# Reading a minibinder's interface with an SseB N-terminal domain

The site on this SseB protein N-terminal domain-containing protein, from Thermodesulfobacteriota, poses a problem of mixed chemistry. Its hydrophobic side chains lie among acidic ones and exposed backbone groups, so a binder must cover greasy patches without stranding their polar neighbors. All structures and binding effects described here were predicted by computation, not measured at the bench.

Target sequence: MTELDKALELFVEDDKNQAPYYDLVLNSDFYIPVHAEEGAKGEQEITAKDSIVPLVLSAEDEDYLMLFETKERLLAWADESVCYVIVSGDAIAQMTPPKLNWALNVGTKFQKQFVPDEIAWLQEIIQKVAELTPEGGDEEIDEDADLCSEGLGES

Starting 91-residue minibinder: NNPWASSGISKRAMENLKELIKLTKEADKILKVLEKEIEKVEEELKEAEEKDPEEAEKLEKKLKELKKERSYYFAQYPGEGFMERAEKVLN

This is the structural model for those sequences.
Amino acid sequence: MTELDKALELFVEDDKNQAPYYDLVLNSDFYIPVHAEEGAKGEQEITAKDSIVPLVLSAEDEDYLMLFETKERLLAWADESVCYVIVSGDAIAQMTPPKLNWALNVGTKFQKQFVPDEIAWLQEIIQKVAELTPEGGDEEIDEDADLCSEGLGES
Amino acid sequence: NNPWASSGISKRAMENLKELIKLTKEADKILKVLEKEIEKVEEELKEAEEKDPEEAEKLEKKLKELKKERSYYFAQYPGEGFMERAEKVLN
Repeated sequence: MTELDKALELFVEDDKNQAPYYDLVLNSDFYIPVHAEEGAKGEQEITAKDSIVPLVLSAEDEDYLMLFETKERLLAWADESVCYVIVSGDAIAQMTPPKLNWALNVGTKFQKQFVPDEIAWLQEIIQKVAELTPEGGDEEIDEDADLCSEGLGES
Repeated sequence: NNPWASSGISKRAMENLKELIKLTKEADKILKVLEKEIEKVEEELKEAEEKDPEEAEKLEKKLKELKKERSYYFAQYPGEGFMERAEKVLN
């Protein structure tokens, strides 16, 4: 059980505990499944966005980005080998376009959907914090530690 | 065609996502009812606080229970009311 899971349990018990939960979301790292186009082709130097394409799932006329706090949770949900990246919550929020939902830890008791308005609100929080620490306060620029799951890496 | 099929995402994995989406939509309806009940109890509590201490204590306990149930749904399934609730509680 992670610190974020503990914060969710407190939030569930009393909504005055919601700020700590969202703070942890922004400061935690998440496993995000990506399309496995030839795996590590080694052409990552051309453009960063051309090298990594997050998996976006469509359901009920809306789009969902899958987020998992651990590799085990991602693999349990996917039921097969998948490629992924590890990205901080604040970086994910800043990259999320309008109308995209998040689906966090799907298949666990700590699952949560984040709606587009909720993500937009997180983006506003990030901007307010950035105004207090203009430069050098944010990292998580390169989260390409594991592009493929254990199963894909072994083949 | 469907991206999850070409990525190896199983039908079970997609069904788990759809289940979460369904829970979120159902919770939104519950939250609307809870917000109305909370407002009603809050008004009754204001009237009772100076006139009937025993009734006020009962209403405070009921209000805590309603807010706890609201927290359960809002934390996991924020629904349509997110922005309004977030402004009041989160800053």

Each variant was made from, and compared with, the best design so far, called the reference. Substitutions were always in the binder, and the contact partners named were always in the target.

## L17K/M83R

The binder's L17, in helix 1, packed against target L57, Y64 and M66, while M83, in helix 3, rested on D117 and W121. By the model, this variant was less likely to bind. K17 formed backbone hydrogen bonds to L57 and S58 but left M66, and R83 made salt bridges with D117 and E124. Placing charges on hydrophobic patches may have cost more than these bonds returned.

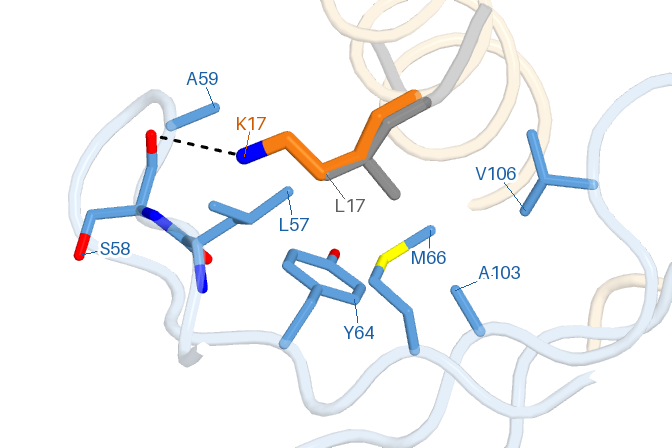
L17K, with the old side chain in gray, the new one in orange, and target residues including L57, Y64 and M66 in blue. These views use one predicted model apiece and draw its polar contacts as dashes; the text goes by what most predictions agree on, which may be fewer bonds.

## T24Q

T24, in helix 1, both touched and hydrogen-bonded to target Q113. The predicted chance of binding hardly moved. Glutamine kept the packing without the hydrogen bond, suggesting that the bond mattered little.

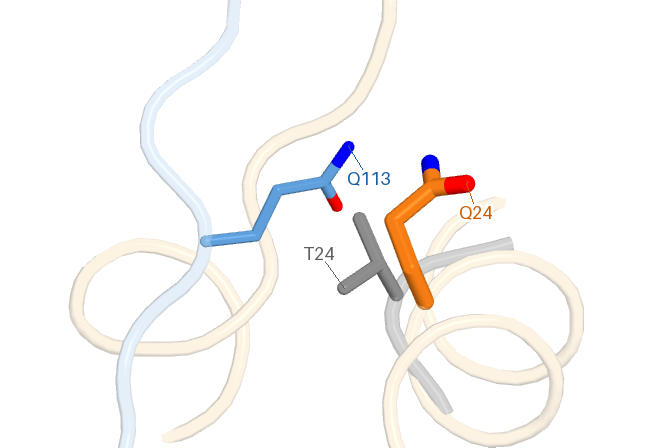
T24Q beside target Q113.

## A13V

A13, in helix 1, lay against target W77 and hydrogen-bonded to it through its backbone. The model judged the valine variant less likely to bind. V13 still touched W77, but the bond disappeared, as did the binder's L17 contact with target M66. A branched side chain probably prevented the close approach that alanine allowed.

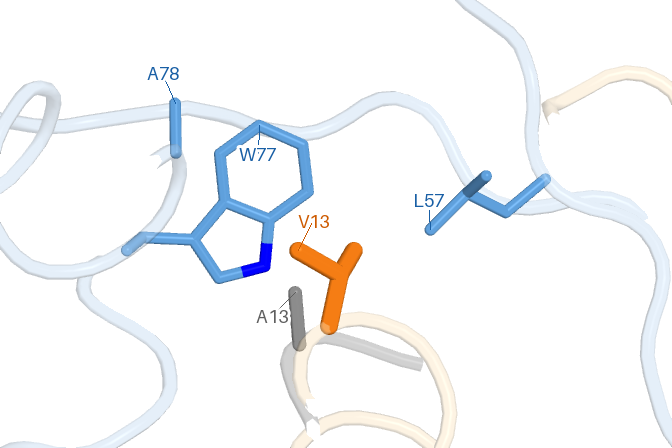
A13V with target L57, W77 and A78.

## K25L/F74P

K25, in helix 1, formed a salt bridge with target E60, and F74, in helix 2, packed on F11. Binding became less likely in the model. L25 found no steady partner, P74 left F11, and the binder's S71 lost its hold on target D14 and D15. Proline may have distorted the helix, though it was not tested alone.

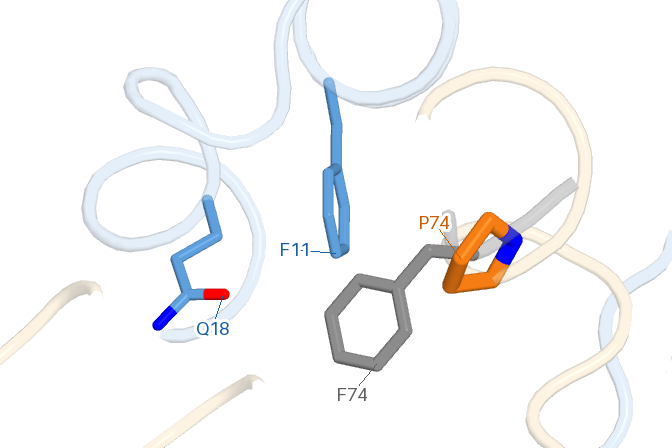
F74P near target F11 and Q18.

## L23M/T24V

In helix 1, L23 grazed target Q111 while T24 hydrogen-bonded to Q113. The modelled odds of binding stayed about level. M23 remained peripheral and V24 packed on Q113, again suggesting that the threonine hydroxyl was dispensable.

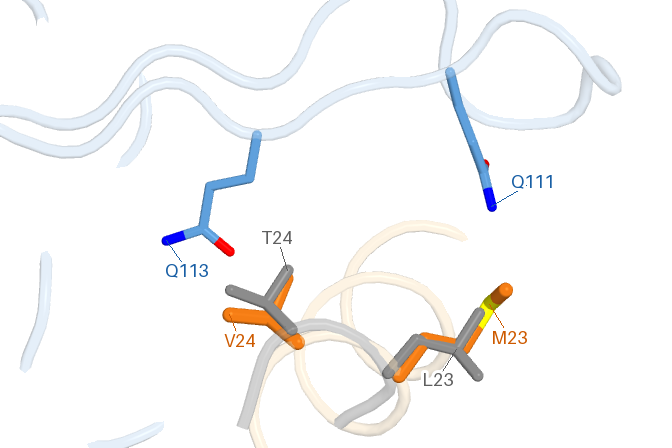
T24V and L23M with target Q111 and Q113.

## R70H

R70, in helix 2, made a salt bridge with target D15. The model found this variant about as likely to bind as the reference. Histidine only brushed D15, so the ion pair apparently contributed little, as is common when water competes for charges.

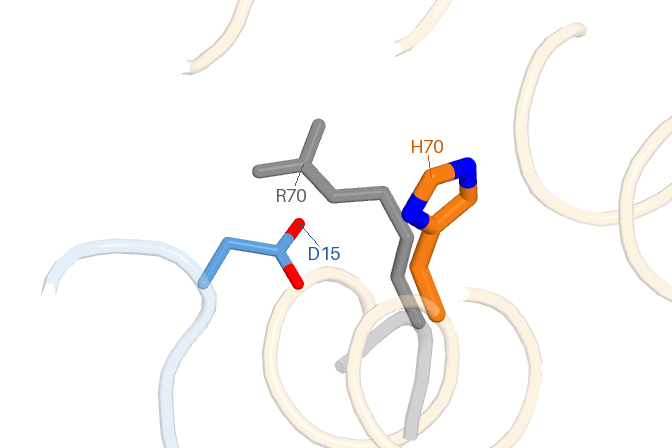
R70H beside target D15.

## G8R/K25N

G8, in the N-terminal loop, lay just within reach of target E80, and K25 paired with E60. Predicted binding was essentially unchanged. R8 made only glancing contact with E80, and N25 gave up the salt bridge, which therefore seemed expendable too.

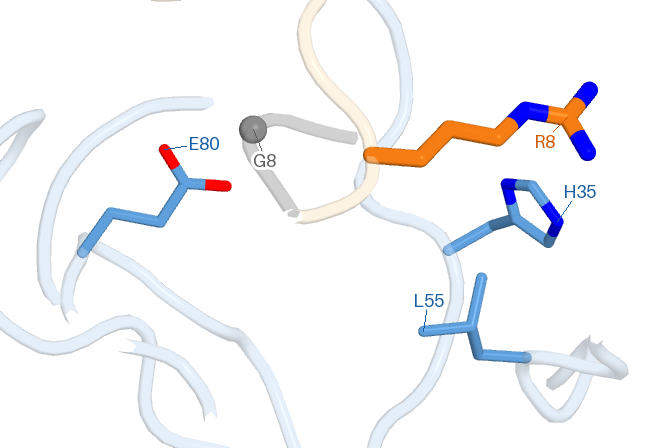
G8R with target H35, L55 and E80.

## F74M/V89F

F74 sat on target F11, and V89, in helix 3, touched D15 and Q18. By the model, binding was neither more nor less likely. M74 scarcely reached F11 and F89 kept only Q18. New hydrogen bonds from the binder's S71 to the target backbone may have compensated.

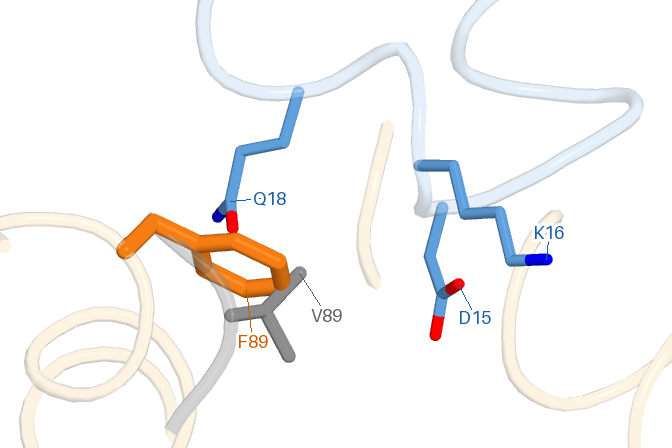
V89F with target D15, K16 and Q18.

## W4Y

W4, in the N-terminal loop, packed against target L57. With tyrosine there, the design was more likely to bind, by the model, and became the reference. Y4 preserved the packing and added a hydrogen bond to the backbone of S58. A ring tipped with a hydroxyl plausibly suited this strand, where a greasy side chain adjoined an available backbone group.

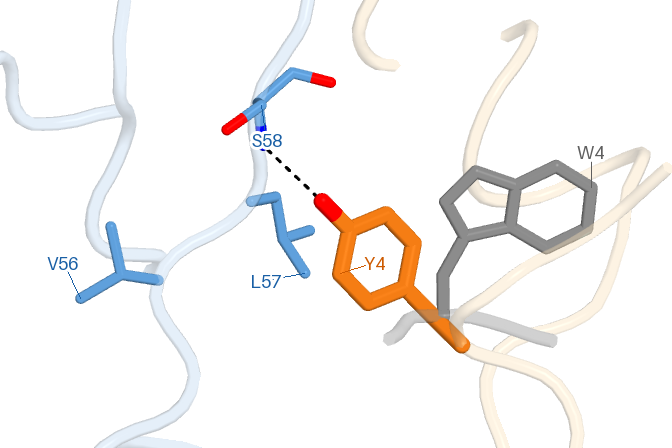
W4Y against target V56, L57 and S58.

## L23D/A75T

L23 had only marginal contact with target Q111, whereas A75, in helix 2, nestled against F11 and V12 and bonded to K112 through its backbone. The model rated this pair less likely to bind. D23 had no steady partner, and T75 kept the packing but lost the hydrogen bond. Threonine may have been too bulky, although aspartate could also have weakened helix 1.

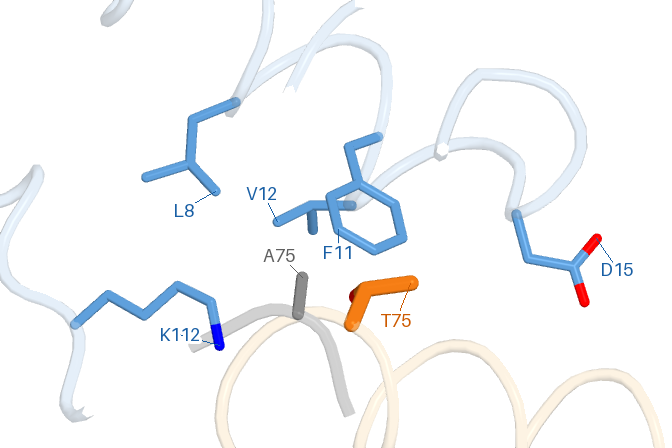
A75T with target F11, V12 and K112.

## Y72W/G79L

Y72, in helix 2, packed on target V12 and shared a backbone hydrogen bond with it, while G79, in the following loop, skimmed V115. The modelled likelihood of binding fell. W72 lost that bond, L79 gained no steady contact, and the binder's Q76 let go of target L8, K109 and Q111. Either the larger ring or the loss of a flexible glycine could have unsettled this segment.

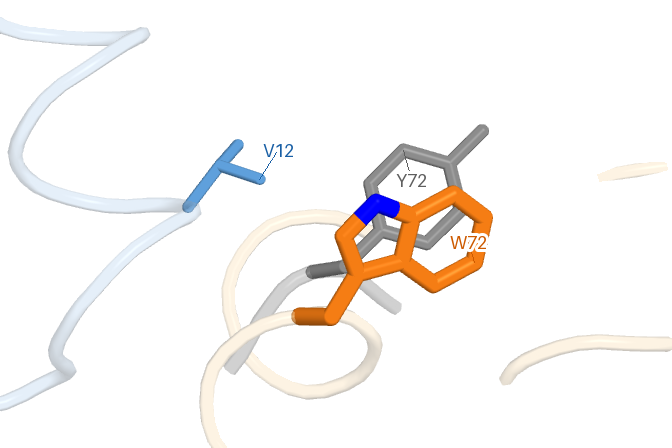
Y72W beside target V12.

## L20I/R85Y

L20, in helix 1, packed on target A103, Q111, K112 and Q113, and R85, in helix 3, had no lasting partner. Together the substitutions made binding more likely, by the model, and both were carried forward. I20 settled on V106 and Q111, Y85 hydrogen-bonded to D15, and the binder's G8 gained a backbone bond with target D79. Repacking or the new hydroxyl might have explained the gain, but their effects were not separated.

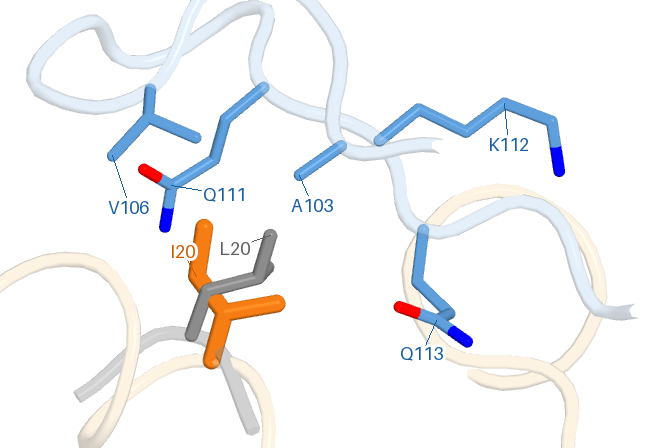
L20I among target A103, V106, Q111, K112 and Q113.

## Q76R/V89Y

Q76, in helix 2, touched target L8 and V12 and hydrogen-bonded to the backbone of K109, Q111 and Q113. V89 now rested on D15. This variant was more likely to bind in the model and became the reference. R76 retained those bonds but left L8, and Y89 barely met D15. Nearby, the binder's S71 and Y72 gained bonds to the target backbone at F11 and V12. Helix 2 may have seated better, though the substituted residues' own contacts did not explain the gain.

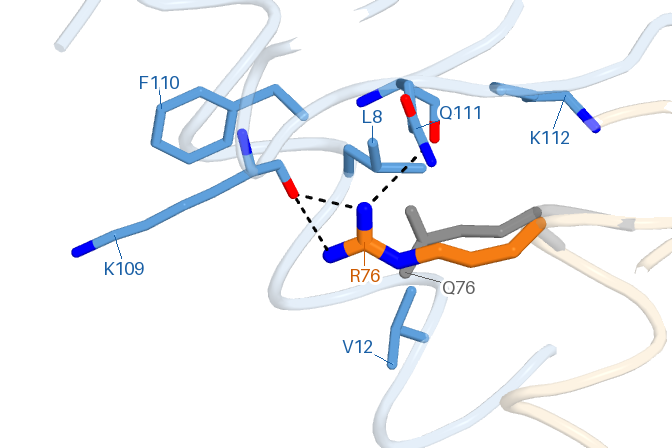
Q76R with target V12, K109 and Q111.

## G8P/F74M

G8 now shared a backbone hydrogen bond with target D79, and F74 still packed on F11. The model put this variant's chance of binding below the reference's. Both contacts vanished, and the binder's Y4 came away from target L57 and S58. Since F74M had been tolerated in another combination, the likelier cause was proline, which stiffens a loop and lacks a backbone NH.

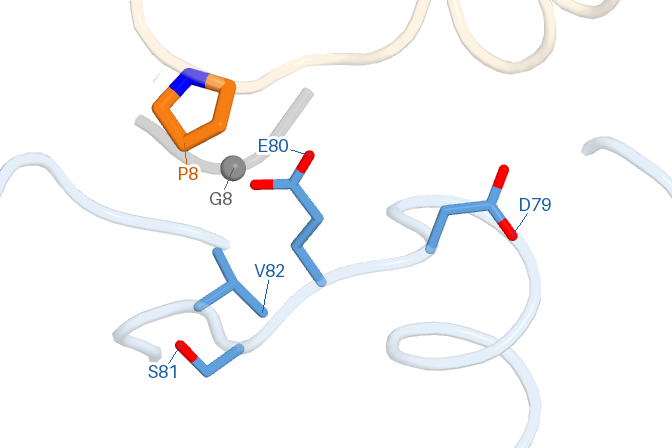
G8P near target D79, E80, S81 and V82.

## I9K/F82M

I9, in the N-terminal loop, packed on target L55 and W77, and F82, in helix 3, lay across V115, D117, E118 and W121. The variant was far less likely to bind, by the model. No reliable bound arrangement emerged, so new contacts could not be assigned. Putting a charge on one hydrophobic patch while removing a ring from another may have undone two anchors at once.

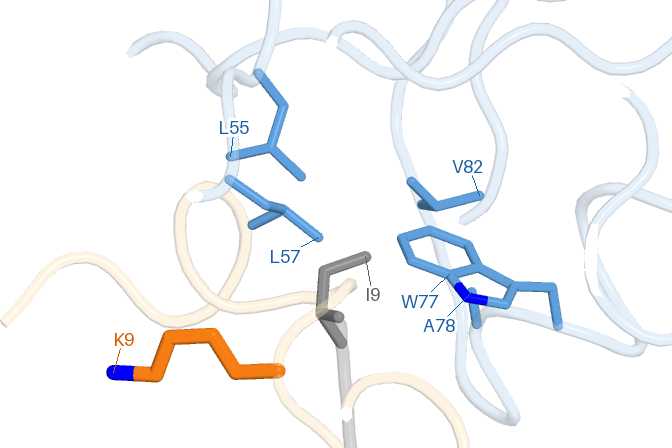
I9K with target L55, L57 and W77.

## A75K

A75 fitted against target F11 and V12, with its backbone bonded to K112. Lysine made binding much less likely in the model. K75 kept those contacts and even added a salt bridge to D15 and a hydrogen bond to F11, but the binder's S71 lost contacts with target F11 and D14. As with threonine, crowding was a plausible cause, here apparently outweighing the added bonds.

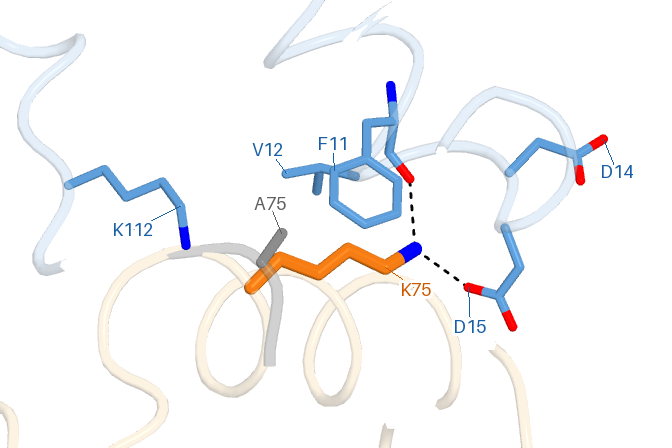
A75K with target F11, V12, D15 and K112.

## F74S/F82Q

The binder's F74 covered target F11, and F82 covered the patch around W121. The predicted likelihood of binding dropped sharply. S74 only grazed the target, Q82 traded its packing for a hydrogen bond to Y22, and contacts shifted as far away as helix 1. Polar side chains probably could not replace the surface that the rings had buried. Both variants that altered F82 fared very poorly, but each carried a second substitution.

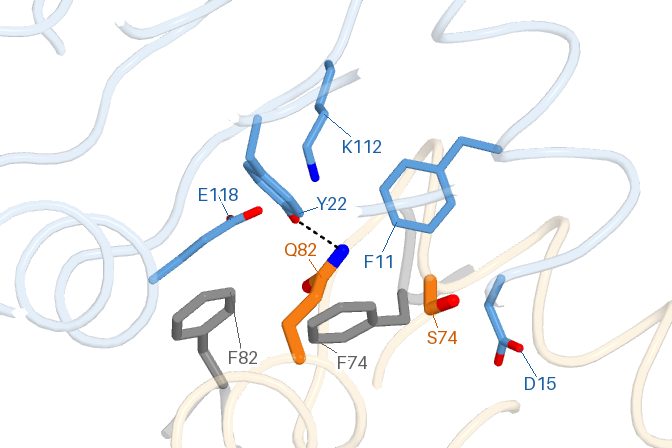
F82Q and F74S with target F11, Y22 and E118, the old binder laid onto the new pose.

## The final design

The best design carried W4Y/L20I/Q76R/R85Y/V89Y. By the model, it was far more likely to bind than the start, and its interface was predicted with confidence.

Final sequence: NNPYASSGISKRAMENLKEIIKLTKEADKILKVLEKEIEKVEEELKEAEEKDPEEAEKLEKKLKELKKERSYYFARYPGEGFMEYAEKYLN

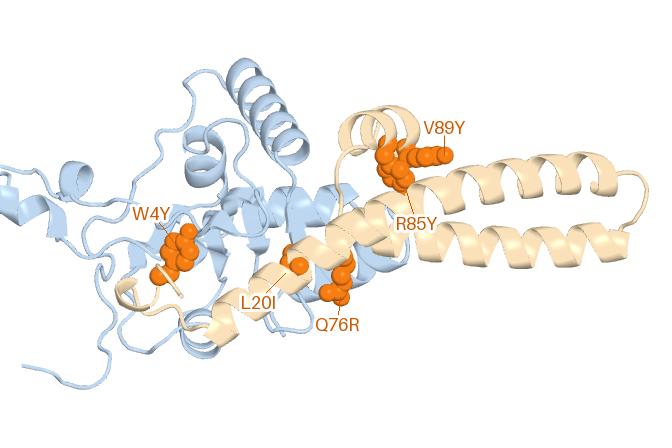
The final complex, with the target pale blue, the binder pale orange and side chains that differ from the start as orange spheres.

## What this target wants from a binder

The predictions favored hydrophobic cover at separate patches: binder I9 on target L55 and W77, L17 on L57, Y64 and M66, and F82 with M83 around W121. That evidence came from paired substitutions, as did the support for I20, R76, Y85 and Y89. Single substitutions argued more directly for small side chains at binder positions 13 and 75, where the backbone bonded to the target, and for tyrosine at position 4, where one residue could both pack and hydrogen-bond.

The salt bridges from binder positions 25 and 70 and the hydroxyl at 24 appeared optional. The predictions favored avoiding charges on the hydrophobic patches, extra bulk at the close approaches, and probably proline at binder positions 8 and 74.